# Designing a minibinder for an Ostreococcus PDZ protein

The target is a PDZ domain-containing protein from Ostreococcus.

Target sequence: MSAAPRRAPDPPALRARARSTRHRDARCRAAVVRRTGEDEPTQTPGVVRRAFAVDLGGPTPAAVALAFPDATDAVCFELTRPLGVVFEQRLSGATTEIFVDEVVENGAAAKAGVERGDVLRLCTAVFEVSAPVDVTTWLNPPAKRKVKAYYECDAKPFDSVMDALASHGVQIDTPNGKEDVKFVGLVLQRARA

Starting binder: MIEYEDVEFEARLMPSGRIFVTFPDGREGPAEEYFEEPVRRVVRRAARRARRRGRNSVPIKIL

All structures and binding effects here come from computation, not from experiment.

## The binder's scaffold and N-terminal loop

Binder P30, in the third strand, makes no lasting contact with the target. How does P30→L stack up against the starting design?

Prediction: Ahead of it, so this variant becomes the baseline, the design that receives the next substitution. Leucine does not engage the target either, leaving the gain unexplained by contacts.

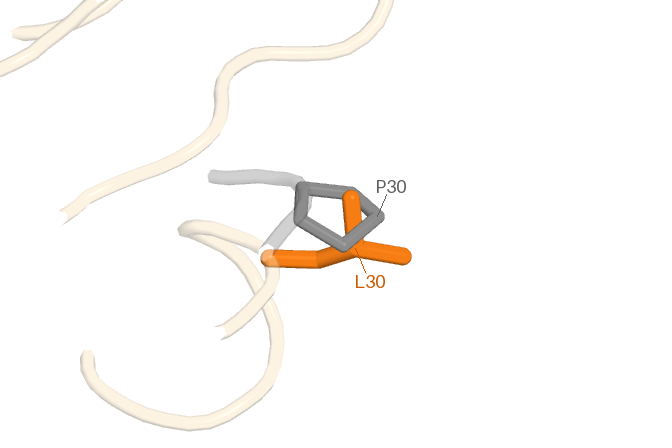
P30→L, old side chain gray and new orange, with no target residue (blue in other close-ups) near enough to draw. Throughout, dashed lines are the polar contacts of just the one model drawn; some don't hold up in repeat predictions, and the text doesn't count them.

Binder Y4, in the N-terminal loop, rests against target P82, G84 and V104. Does Y4→S strengthen predicted binding?

Prediction: No, binding gets weaker, and Y4 stays. The variant cannot be placed reliably on the target. Serine is probably too small to cover the surface that the aromatic ring spans.

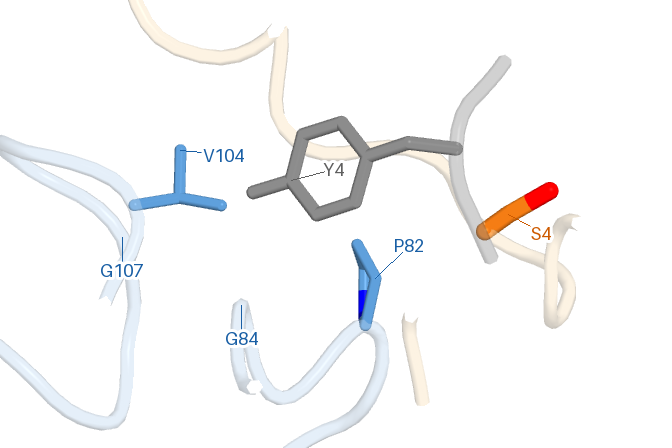
Y4→S laid onto the baseline's pose, with target P82, G84, V104 and G107.

## The helix and the C-terminal strand

R41, on the binder's helix, forms a salt bridge with target E105. Could R41→Q cost the binder some of its modelled grip?

Prediction: No, the grip stays much as before, and the baseline is unchanged. Glutamine finds no steady partner, and binder K61 also loses its bridge to target D159. Neither charge pair seems to add much, perhaps because water competes for the charges.

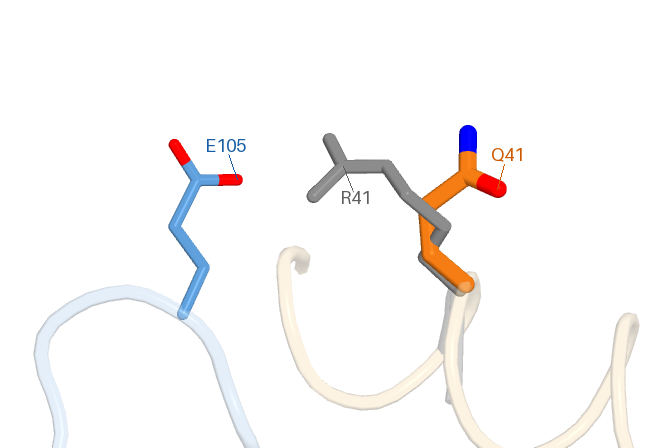
R41→Q beside target E105.

Binder P38, earlier in the helix, lies against target E105. Would you expect P38→L to weaken or strengthen the grip?

Prediction: It weakens it greatly, so P38 remains. No dependable binding arrangement emerges. Proline's compact ring and restricted backbone may shape this part of the helix in a way leucine cannot.

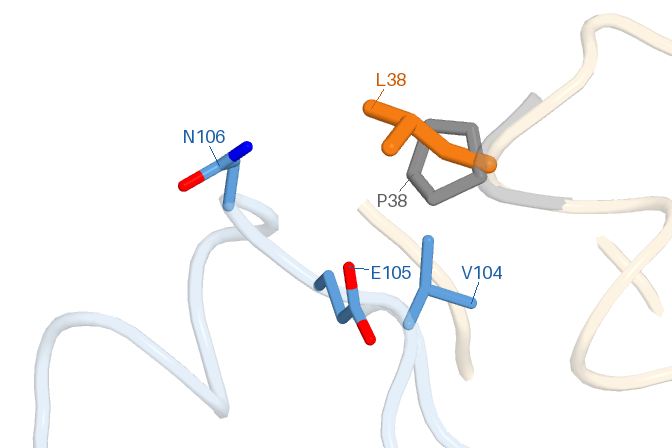
P38→L laid onto the baseline's pose, with target V104, E105 and N106.

While P38 meets target E105, K61 in the binder's C-terminal strand bridges to target D159 and leans on M162. How would you rate P38→K/K61→S: helpful, harmful or neutral?

Prediction: Very harmful, and the pair is dropped. The binder's position becomes uncertain. Losing the rigid proline, the long charged lysine or both could be responsible.

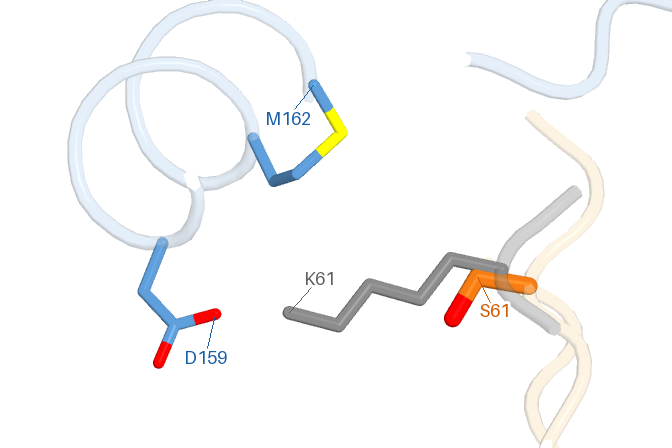
The K61→S half of the pair, with target D159 and M162.

K61→Y alone replaces the lysine that touches target D159 and M162. Would the modelled complex be more or less stable?

Prediction: Much less stable, and K61 is kept. There is no trustworthy structure to inspect, but a bulky, neutral ring may suit this spot near an acidic residue less well than a flexible, positive chain.

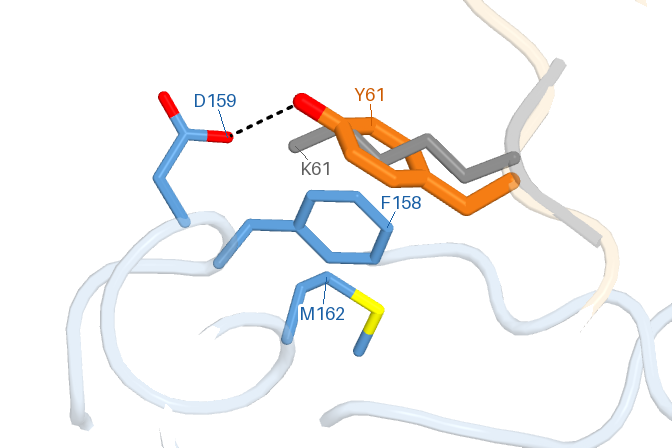
K61→Y with target F158, D159 and M162.

On the binder's helix, R45 lies along target E102 and forms a salt bridge with it. How does R45→K compare with the baseline?

Prediction: It falls behind and is set aside. The variant has no well-defined placement, although the positive charge is preserved. The contacts do not explain why.

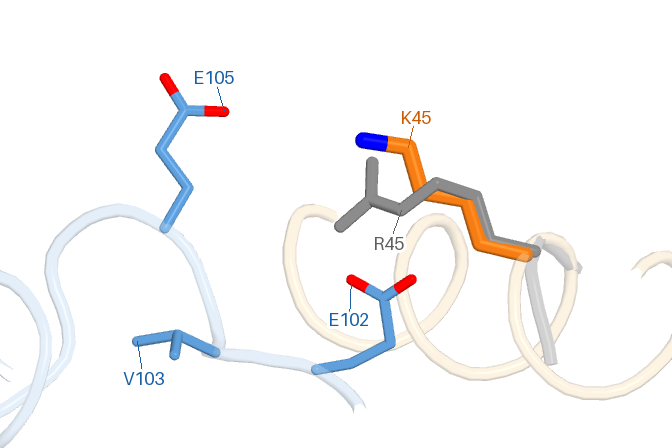
R45→K with target E102, V103 and E105.

Binder R49 bridges to target D101 and E102, close to the like charge of target R116, while binder K61 meets target D159 and M162. Does R49→M/K61→M strengthen computed binding?

Prediction: No, binding gets far weaker, and neither substitution is kept. How this variant docks is unclear. Methionine offers length without charge, so lost attraction to the acidic residues is a plausible cause, though the two positions cannot be separated.

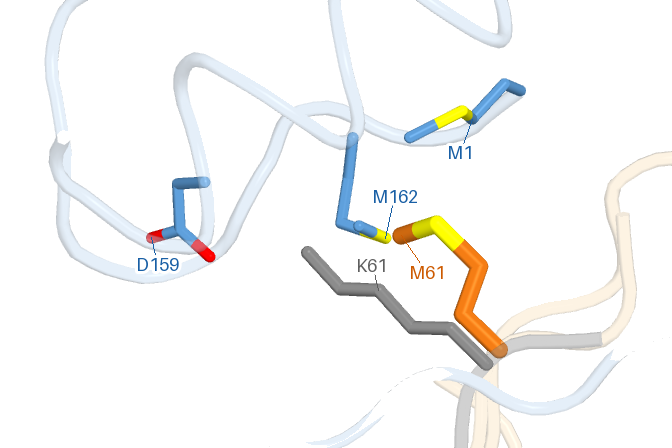
The K61→M half of the pair, with target M1, D159 and M162.

V39, on the binder's helix, only grazes target V104. Could V39→Y cost the binder some of its expected grip?

Prediction: Yes, the grip loosens, and V39 stays. Tyrosine does settle against V104, but the binder shifts, and its Y4 loses contact with target P82, G84 and V104. The larger ring appears to gain its contact at the loop's expense.

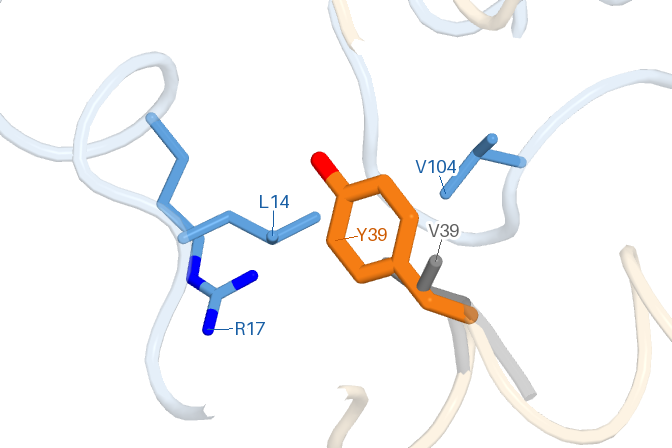
V39→Y with the old binder laid onto the new pose, showing target L14, R17 and V104.

Binder Y4 covers target P82, G84 and V104, and binder R41 pairs with target E105. Does Y4→S/R41→H weaken or strengthen the predicted grip?

Prediction: It weakens it, so the baseline stands. No convincing bound position is found. Y4→S was unfavorable alone and could account for this, leaving histidine's effect unknown.

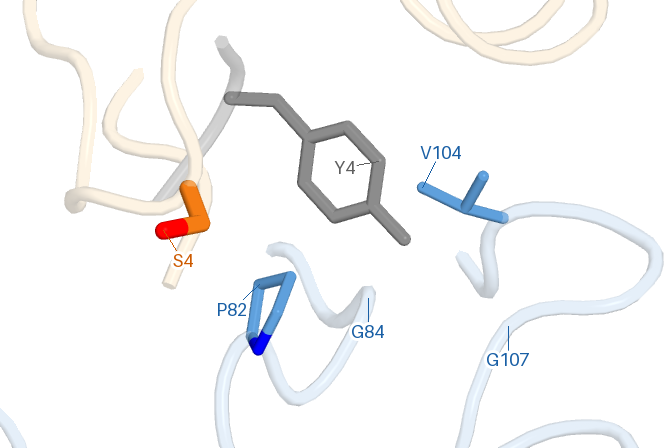
Y4→S from the double variant, laid onto the baseline's pose, with target P82, G84, V104 and G107.

## The terminal pocket and its neighboring surface

The binder's terminal residue, L63, makes backbone hydrogen bonds with target L83, G84 and V85, and nestles against L83, F87 and L165. Does L63→F help, hurt or make no difference?

Prediction: It helps, and F63 joins the baseline. Phenylalanine keeps all those interactions and also reaches target M162 and A166, probably filling the hydrophobic pocket more completely. The gain comes even though binder K61 loses its bridge to target D159.

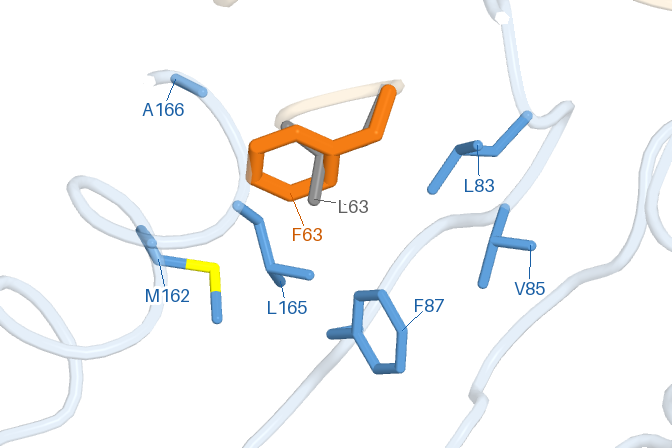
L63→F among target L83, V85, F87, M162, L165 and A166.

A46, on the binder's helix, scarcely reaches target D101 and E102. If A46→I went in, would the computed complex be more or less stable?

Prediction: Far more stable, and I46 is carried forward. Isoleucine presses against target V86 and E102, likely filling a gap that alanine left open. That apparently outweighs losing binder R49's hydrogen bond to the target D101 backbone and binder I60's contact with target V86.

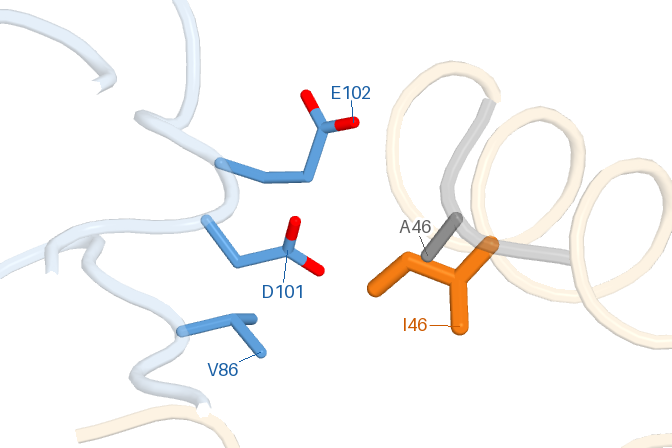
A46→I with target V86, D101 and E102.

## Around the rim of the interface

Binder D6, in the first strand, now touches target A166, while P38 still meets target E105. Where does D6→E/P38→L stand against the baseline?

Prediction: Behind it, and both substitutions are discarded. E6 bridges to target R81 and L38 contacts target E105 and N106, but binder E5 no longer lies against target R81 and P82. Given its showing alone, P38→L is a likely culprit, though the neighboring glutamates may also compete for R81.

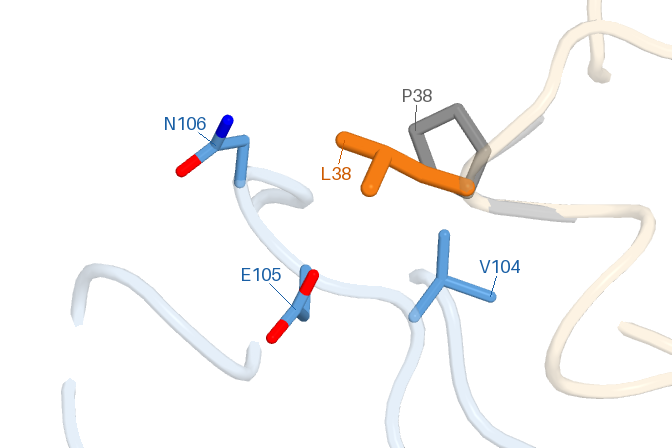
The P38→L half of the pair, with target V104, E105 and N106.

Binder E5 sits against target R81 and P82, with a salt bridge to R81. Binder K61 now just brushes target V85, V86, M162 and A166. Does E5→D/K61→R strengthen predicted binding?

Prediction: Yes, and both enter the baseline. D5 keeps the glutamate's contacts, and R61 adds only a light touch on target D163. Elsewhere, binder Y4 and V39 gain packing against target V104, while D6 leaves target A166 and R49 loses its bridge to target E102. With both charges conserved, a subtle reseating may be the cause, but neither substitution can be credited alone.

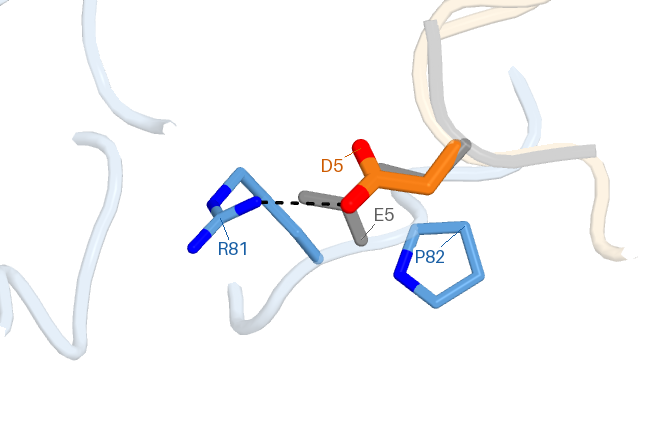
The E5→D half of the pair, with target R81 and P82.

## The scaffold and the helix's charged residues

Neither binder L30 nor S57, in a binder loop, consistently touches the target. Could L30→P/S57→T cost some modelled grip?

Prediction: No, the grip is about the same, and the baseline keeps L30 and S57. Neither new residue engages the target. Leucine's earlier advantage may depend on the surrounding design, or threonine may offset its removal; the contacts cannot say.

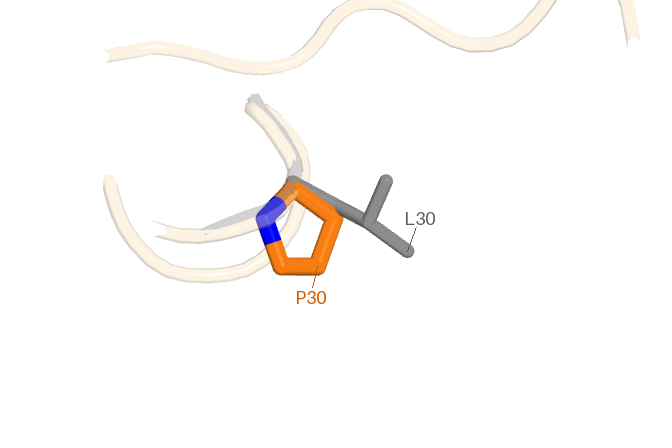
The L30→P half of the pair, with no target residue near enough to draw.

R51, on the binder's helix, has no regular partner on the target. Would you expect R51→A to loosen or tighten the grip?

Prediction: Neither, it is essentially unchanged, and R51 stays. Alanine also lacks a partner, suggesting that this position contributes little to the interface.

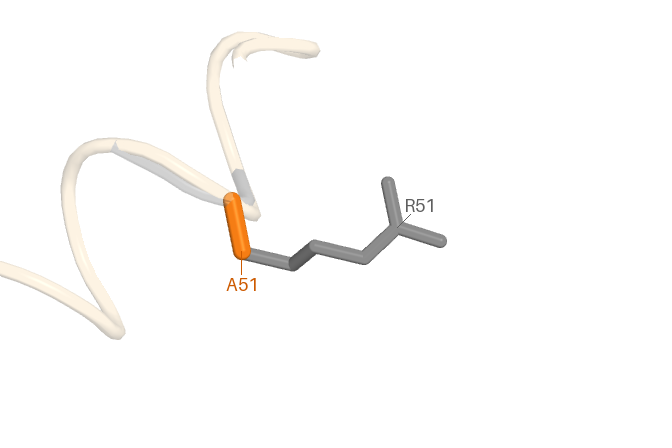
R51→A, with no target residue close enough to show.

Binder R45 still lies along target E102, pairing with its charge. Is R45→P helpful, harmful or neutral?

Prediction: Roughly neutral, and it is not adopted. Proline only skims E102, and binder V39 loses its packing against target V104. This is surprising, since proline usually disturbs a helix and lysine was unfavorable here in an earlier baseline. The salt bridge seems dispensable in this design, but the contacts do not explain the contrast.

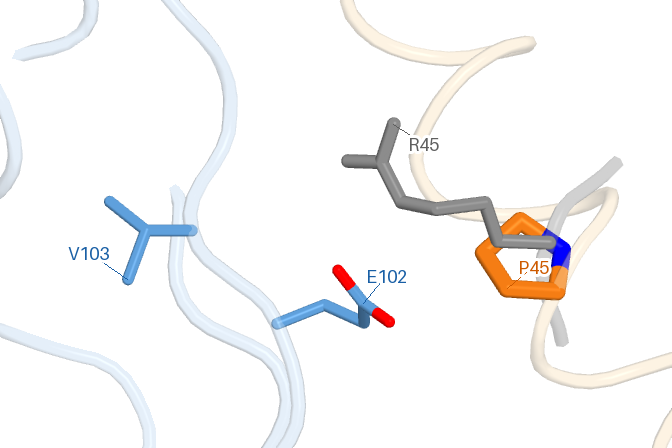
R45→P with target E102 and V103.

R41→E reverses the charge of the binder residue that bridges to target E105. Would the predicted complex be more or less stable?

Prediction: About equally stable, so R41 remains. E41 makes no lasting contact and binder V39 eases off target V104, while binder R49 regains its bridge to target E102. As with glutamine, the result suggests that pairing with E105 is optional.

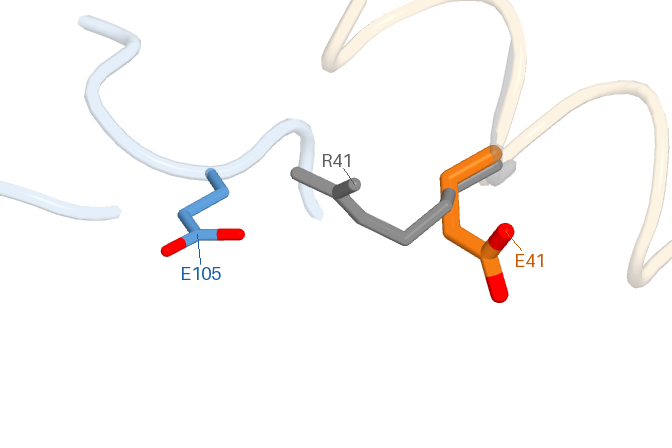
R41→E beside target E105.

## What this target wants from a binder

The best design carries E5→D/P30→L/A46→I/K61→R/L63→F. It is predicted to bind far better than the start, with a confidently modelled interface.

Final binder: MIEYDDVEFEARLMPSGRIFVTFPDGREGLAEEYFEEPVRRVVRRIARRARRRGRNSVPIRIF

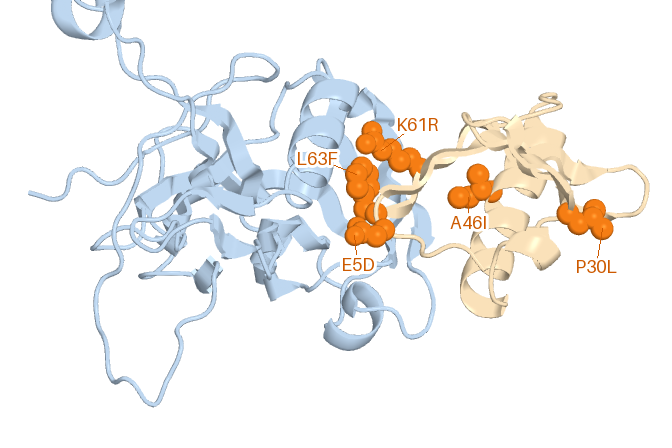
The final complex, target pale blue and binder pale orange, with side chains that differ from the start as orange spheres.

The predictions favor fuller hydrophobic packing at two binder positions: phenylalanine at 63, in the pocket lined by target L83, F87, M162, L165 and A166, and isoleucine at 46, against target V86 and E102. The terminal backbone hydrogen bonds persist, and binder V42 and I62 add nonpolar contacts whose importance is untested.

Around these anchors, the predictions favor a binder with tyrosine at 4, proline at 38 and a compact valine at 39. They also favor an acidic D5 facing target R81 together with a positive R61, and, for unclear reasons, leucine at 30. Charge at binder positions 41 and 51 appears to matter little, while position 45 gives mixed evidence.

They argue against shrinking Y4 to serine, putting leucine at 38, tyrosine at 39 or lysine at 45, and making position 61 neutral, although only tyrosine is tested alone there. Added bulk seems to pay where it fills available space without pushing the binder out of position.